# Side-chain replacements in a minibinder against a DUF6504 protein

The starting design was a helical minibinder of 92 residues, directed at a DUF6504 domain-containing protein from an Armatimonadota bacterium. All structures and effects on binding described here are plausible estimates from computation, and none was measured.

Target sequence: MAKIRHIPIRVTTRGKRPNWLFWGGRGTRVRQLLNFWRETGYWWEGEHEKDFYRVQCDRGHYDIYRDRVTGEWFLYRIHE

Starting binder sequence: MSKAKKKIIKEVKKIFKKFIKKFRIYMQNPGISGQYELGKKTFKEIAKDLAKKIKDKNLLKALKKAKKEFSKKEMGPSDAMKWLFNKIMKGL

Modelled complex:
Amino acid sequence: MAKIRHIPIRVTTRGKRPNWLFWGGRGTRVRQLLNFWRETGYWWEGEHEKDFYRVQCDRGHYDIYRDRVTGEWFLYRIHE
Amino acid sequence: MSKAKKKIIKEVKKIFKKFIKKFRIYMQNPGISGQYELGKKTFKEIAKDLAKKIKDKNLLKALKKAKKEFSKKEMGPSDAMKWLFNKIMKGL
Repeated sequence: MAKIRHIPIRVTTRGKRPNWLFWGGRGTRVRQLLNFWRETGYWWEGEHEKDFYRVQCDRGHYDIYRDRVTGEWFLYRIHE
Repeated sequence: MSKAKKKIIKEVKKIFKKFIKKFRIYMQNPGISGQYELGKKTFKEIAKDLAKKIKDKNLLKALKKAKKEFSKKEMGPSDAMKWLFNKIMKGL
């Protein structure tokens, strides 16, 4: 399901890249970074800039992002 | 702030929201000059759409001034969007 979400997650990194993702009591290893992009958000509304990562993990493909102001990570989209 | 001015600001923000989604910034960079070229493209496309869709004398004046000033700048697409937005809001 490609529904957009904003679920807080925990992400471990190796260097600047995601390594493991954890949410809902489950973890999955990032096997490959498929894409990376940055979106500014609507800064005039106080939305923070975000770094997005499309990752291939053992359990599927995900888009995740890191809030560039707080450093917090979120699950954005689950792909097939 | 007048109702007419509030309407123009709302339309400007709507156009910027469109381009924020359109202009994702891929961080696999071959160098700073590539980011500066994308910044120029970003500025140009947004300014064109603003001038096409919004018929307001203060906006068009702000765009003309911004275009002149931007020609002297080197910035990436995120910075270009924020810079242009600020120039428009100051000119309205």

The binder sat on the target through helices 1 and 4. From helix 1, K13, F16, K17 and I20 gathered around target W44, with K17 also forming a salt bridge to target E45. Further along, binder residues 24 to 27 lay against the target strand spanning F36 to E39. From helix 4, M81, K82 and F85 covered target W43.

Each round was built on, and compared with, the best design so far, called the reference. Replacements always refer to the binder.

## Round 1: I20Q+M81N

Binder I20 packed against target G41, Y42, W43 and W44, and M81 against W43. Replacing both was predicted to weaken binding greatly. Q20 kept only G41 and Y42, although N81 still reached W43. Polar amides probably make poor partners for these tryptophan rings, but the loss cannot be assigned to either replacement alone.

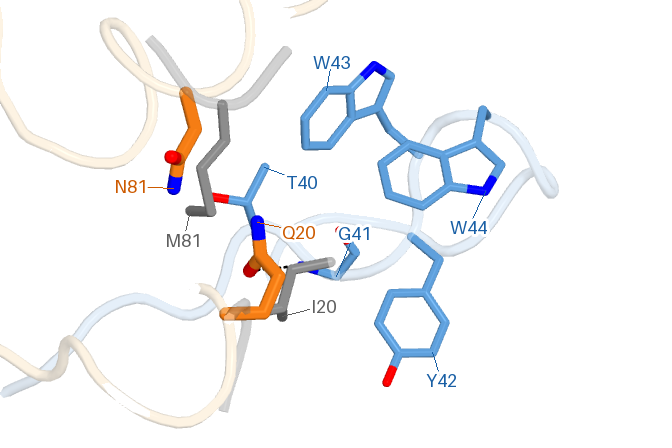
I20Q+M81N beside target Y42, W43 and W44, with old side chains in gray, new ones in orange and target residues in blue. Only one of the repeated predictions is pictured each time, with dashes for its possible hydrogen bonds; some don't hold up in repeat predictions, and the text doesn't count them.

## Round 2: I25E

Binder I25 made a backbone-to-backbone hydrogen bond with target R38. Glutamate here was strongly favored by the calculation and became part of the reference.

E25 itself had no persistent target contact. Instead the binder shifted: its F23 came to rest on target W37, and its R24 left W37 to pack on E39 and gain a salt bridge to E47. Binder I20 lost touch with target W43. The benefit probably came from this new seating, though the contacts do not show why glutamate prompted it.

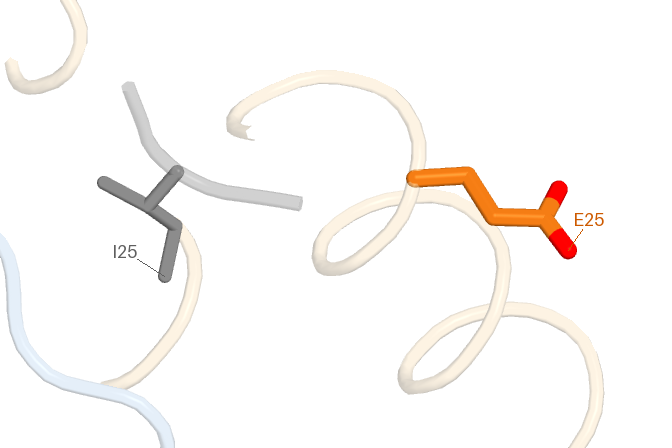
I25E, with the old binder laid onto the new pose and no target residue near enough to draw.

## Round 3: F23Y

In the new reference, binder F23 packed on target W37 and E39. Tyrosine scored below it and was not kept. The pose moved, Y23 held no steady contact, and binder M27 also lost target W37. The added hydroxyl may have been hard to accommodate where the plain ring had fitted.

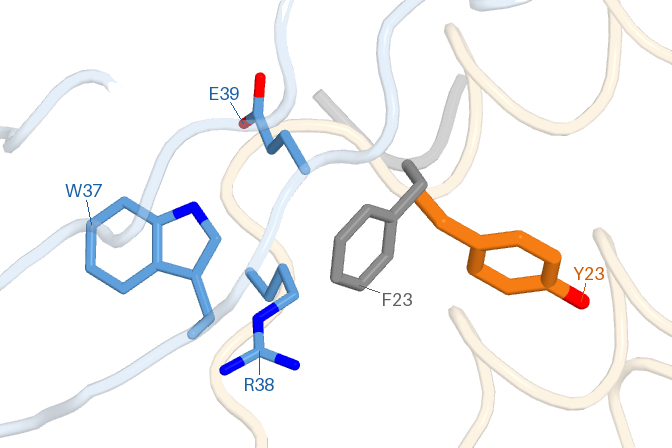
F23Y beside target W37, R38 and E39.

## Round 4: K13Q+P30A

Binder K13 lay against target W44, while P30, in a loop, grazed target R54. The pair left predicted binding about the same, and the reference stood. Q13 and A30 preserved those contacts, suggesting that packing on W44 did not require a positive charge at position 13.

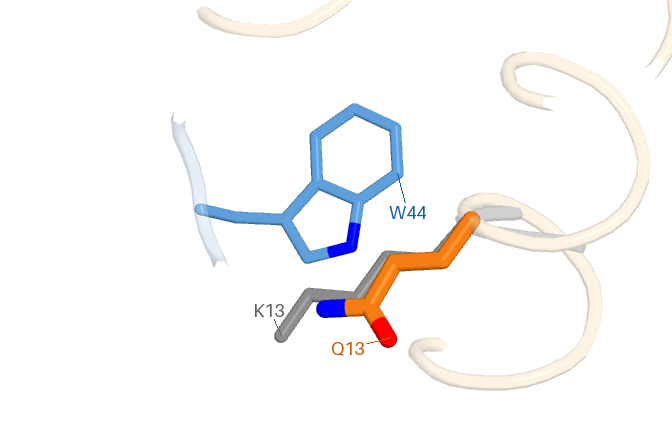
K13Q beside target W44.

## Round 5: R24L

Binder R24 packed on target E39 and formed salt bridges with E39 and E47. Leucine was computed to be highly unfavorable. It still touched E39, but the salt bridges were gone, the pose shifted, and binder F23 came off target W37. Either the missing charge or leucine's short, branched shape could have been responsible, and this round could not separate them.

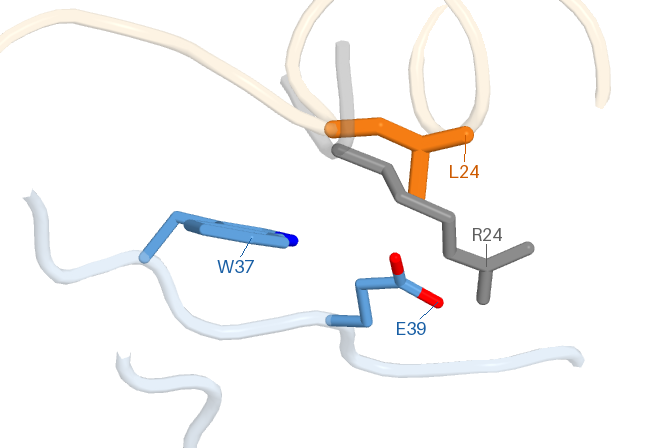
R24L near target W37 and E39, with the old binder laid onto the new pose.

## Round 6: S78Q+F85M

On helix 4, S78 hydrogen-bonded to the backbone of target R38, and F85 rested on target W43 and W44. The double replacement was predicted to diminish binding sharply.

M85 retained both tryptophans, while Q78 exchanged the R38 bond for hydrogen bonds to target T40. Binder R24 also came close to the like-charged target K50. The new bonds evidently did not make up for the disturbance, which could have arisen from the longer residue at 78, the lost ring at 85, or both.

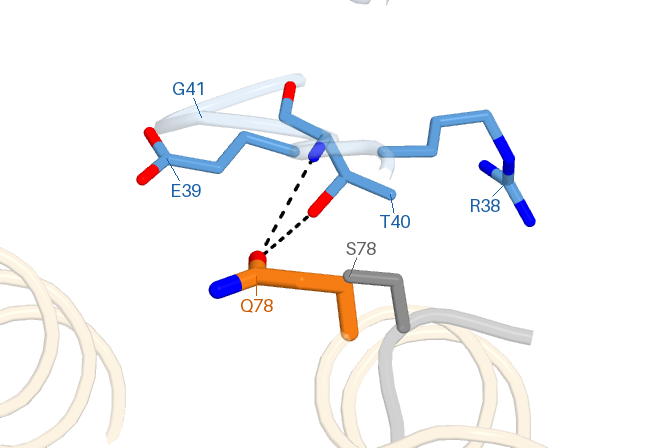
S78Q beside target R38, E39 and T40.

## Round 7: R24K

This replacement kept the positive charge of the arginine that bridged target E39 and E47. It was predicted to weaken binding. K24 packed on E39 but formed neither salt bridge, and binder F23 again lost target W37. Charge alone therefore seemed insufficient to hold the arrangement.

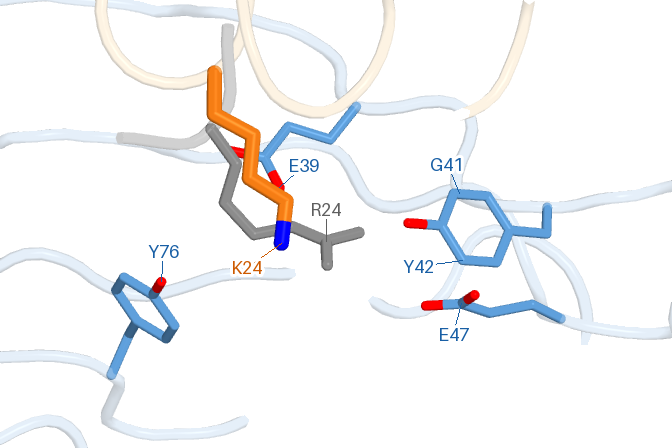
R24K near target E39, Y42 and E47.

## Round 8: P30V+S78N

Binder P30 lightly touched target R54, and S78 bonded to the backbone of target R38. The variant scored far below the reference. V30 had no lasting contact, and N78 packed on target T40 without the R38 bond. As in round 6, a larger residue at 78 accompanied a large loss, although valine may have contributed.

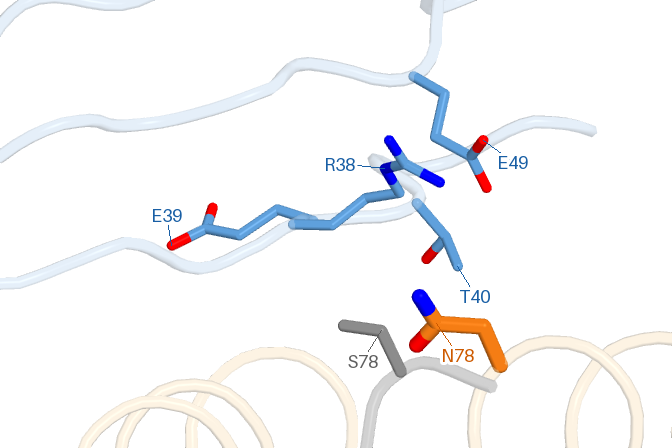
S78N beside target R38, E39 and T40.

## Round 9: Q28E+D79E

Binder Q28 packed on target R77 and made a backbone hydrogen bond with it, while D79 formed a salt bridge with target R38. The calculation strongly disfavored the pair. The binder moved, and neither glutamate kept a steady contact. An acid near an arginine looks attractive, but the original pairings probably depended on exact length and geometry.

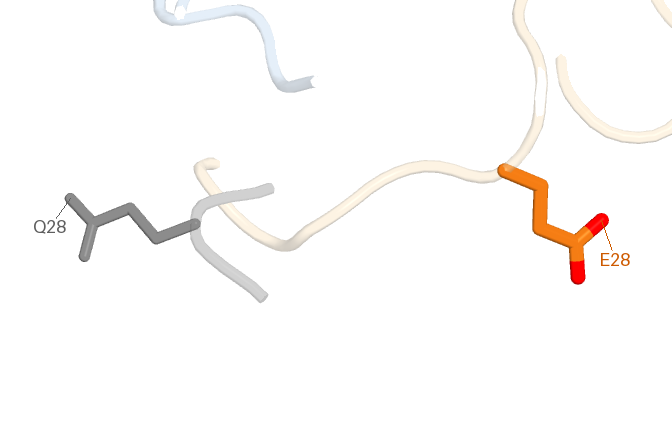
Q28E, with the old binder laid onto the new pose and no target residue within drawing range.

## Round 10: P30A

Here the binder proline that brushed target R54 was replaced on its own. Predicted binding was essentially unchanged, and the reference was retained. A30 made no steady contact, and neighboring N29 lost its backbone hydrogen bond to R54. Both contacts appeared dispensable.

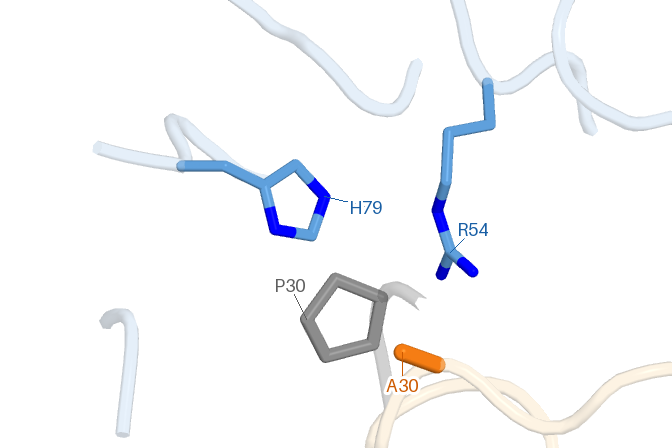
P30A near target R54 and H79.

## Round 11: F85Y

Binder F85 lay across target W43 and W44. Tyrosine scored level with it and was not adopted. Y85 packed on both tryptophans, so this site seemed to have room for the hydroxyl that position 23 had not accepted.

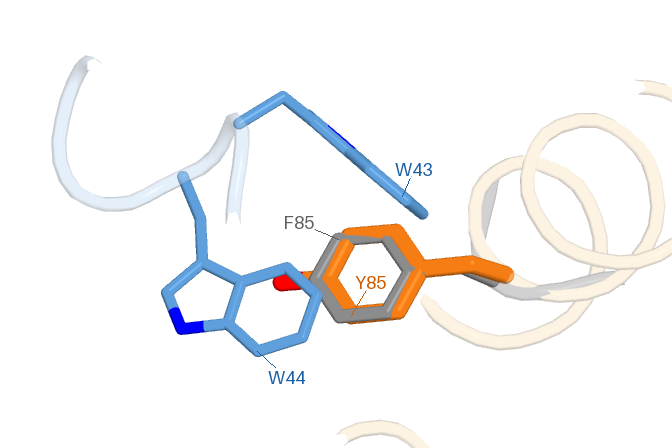
F85Y against target W43 and W44.

## Round 12: R24M

Methionine replaced the binder arginine that paired with target E39 and E47. The calculation found little difference, and arginine stayed. M24 packed on E39 without salt bridges, and the surrounding contacts survived.

Charge was thus apparently not essential, and leucine's penalty more likely reflected its shape. Length alone cannot be the explanation, since lysine is also long and unbranched. Perhaps lysine paid a price for placing a charge there without pairing it.

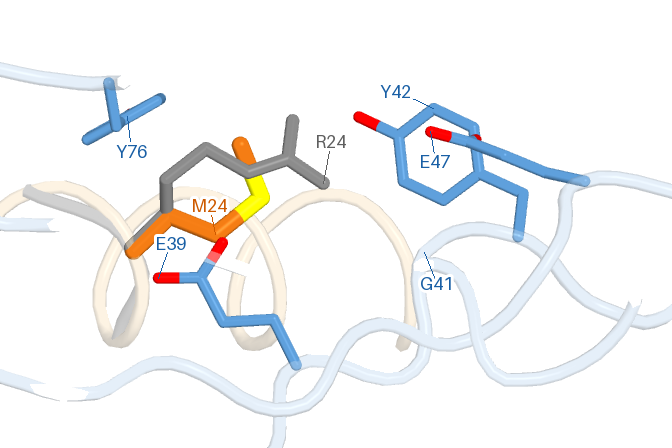
R24M near target E39, Y42 and E47.

## Round 13: I32M+M81I

Binder I32, in the loop, made a backbone hydrogen bond to target N35, and M81 now only skimmed target W43. The pair was computed to be roughly neutral and was not carried forward. I81 packed on W43, while M32 lost the N35 bond. Either both effects were small or they cancelled.

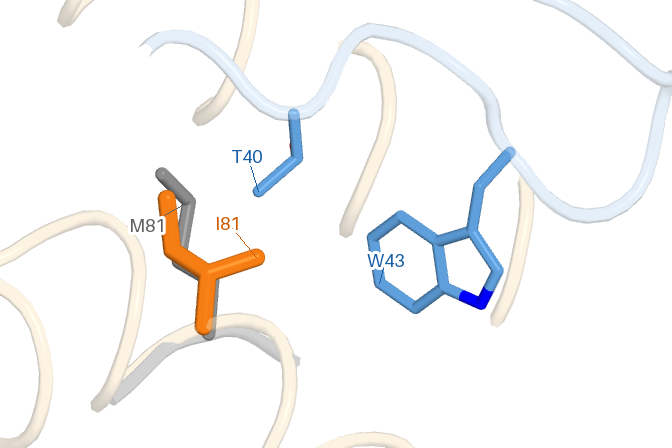
M81I beside target T40 and W43.

## Round 14: N29Q

Binder N29 made a backbone hydrogen bond to target R54. Lengthening it to glutamine had no clear effect on predicted binding, leaving the reference in place. Q29 kept the bond, as might be expected of a main-chain interaction.

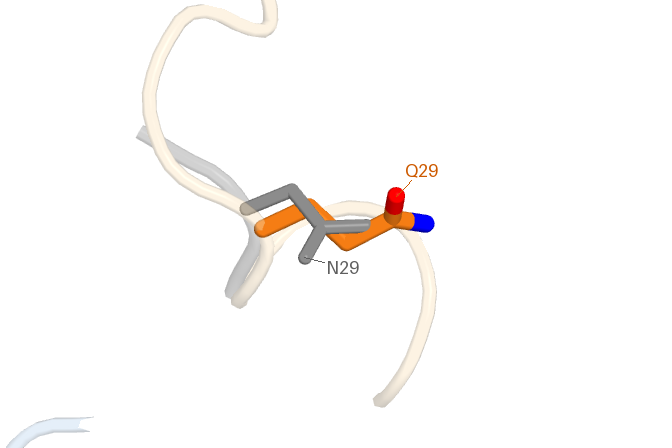
N29Q, with no target residue close enough to show.

## Round 15: Q28F

Binder Q28, with its packing and backbone bond to target R77, was now replaced alone. Phenylalanine was predicted to weaken binding severely. F28 packed on target N35 instead, and in the shifted pose binder F23 lost target W37 and binder R24 lost target E47. Together with round 9, this suggested that glutamine's fit against R77 helped to seat helix 1.

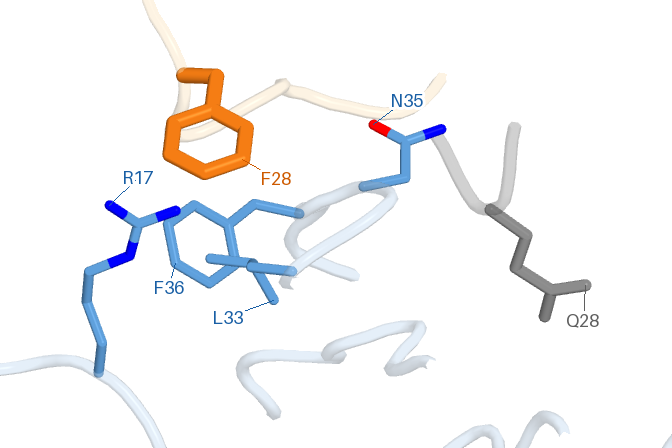
Q28F near target L33, N35 and F36, with the old binder laid onto the new pose.

## Round 16: M27F+S78E

Binder M27 packed on target W37 and made a backbone hydrogen bond to target R54, while S78 bonded to the backbone of target R38. The combination was computed to be very unfavorable. The pose changed, leaving F27 with only glancing contacts along target residues 35 to 38. E78 packed on R38 and T40 but lacked serine's hydrogen bond. Extra bulk at either position may have displaced the binder.

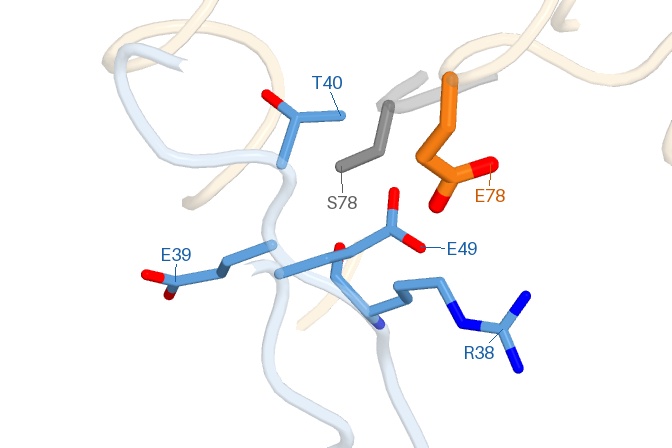
S78E beside target R38, T40 and E49.

## Round 17: K13H+I32L

Binder K13 packed on target W44, and I32 made its backbone bond to target N35. The pair was predicted to boost binding and became the reference.

H13 kept the packing and added a hydrogen bond to W44, whereas L32 had no steady target contact. A ring able both to pack and to hydrogen-bond is a plausible partner for tryptophan, but neither replacement was tested alone, so the gain belongs to the pair.

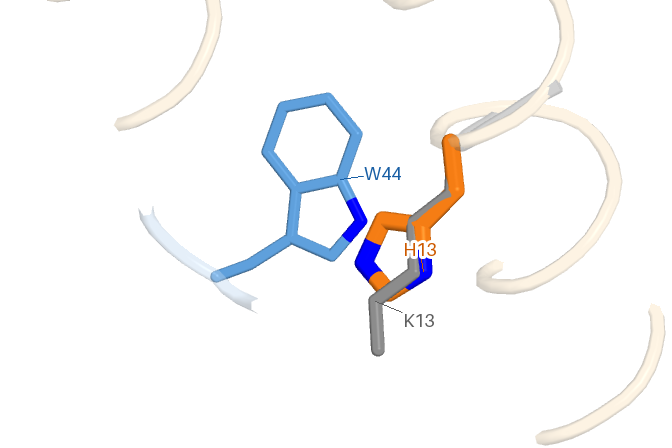
K13H against target W44.

## The final design

The best design carried I25E, K13H and I32L. It scored far above the start, and its interface was predicted with confidence.

Final binder sequence: MSKAKKKIIKEVHKIFKKFIKKFREYMQNPGLSGQYELGKKTFKEIAKDLAKKIKDKNLLKALKKAKKEFSKKEMGPSDAMKWLFNKIMKGL

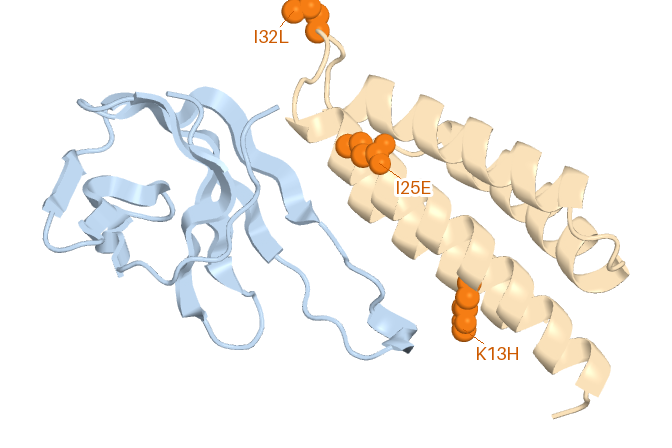
The final complex, with the target in pale blue, the binder in pale orange and side chains that differ from the start as orange spheres.

## What this target wants from a binder

The predictions favor a largely nonpolar cover for target Y42, W43 and W44, supplied by binder F16, I20, F85 and the long side chains of K17 and K82. These lysines also paired with target E45 and E49, respectively. Position 85 accepted either phenylalanine or tyrosine, and histidine at 13 was favored in company with leucine at 32.

Along the target's strands, the predictions favor a precise fit: F23 and M27 on target W37, arginine or methionine at 24 against target E39, Q28 on target R77, and a small S78 with D79 at target R38. Glutamate at 25 appeared to support this pose without a steady contact of its own. The loop at binder positions 29 to 32 tolerated several modest changes.

The calculations argue against tyrosine at 23, leucine or lysine at 24, and phenylalanine at 28. Polar amides at 20 and 81, glutamates at 28 and 79, and larger residues at 27 or 78 also call for caution, although each was tested only as part of a pair.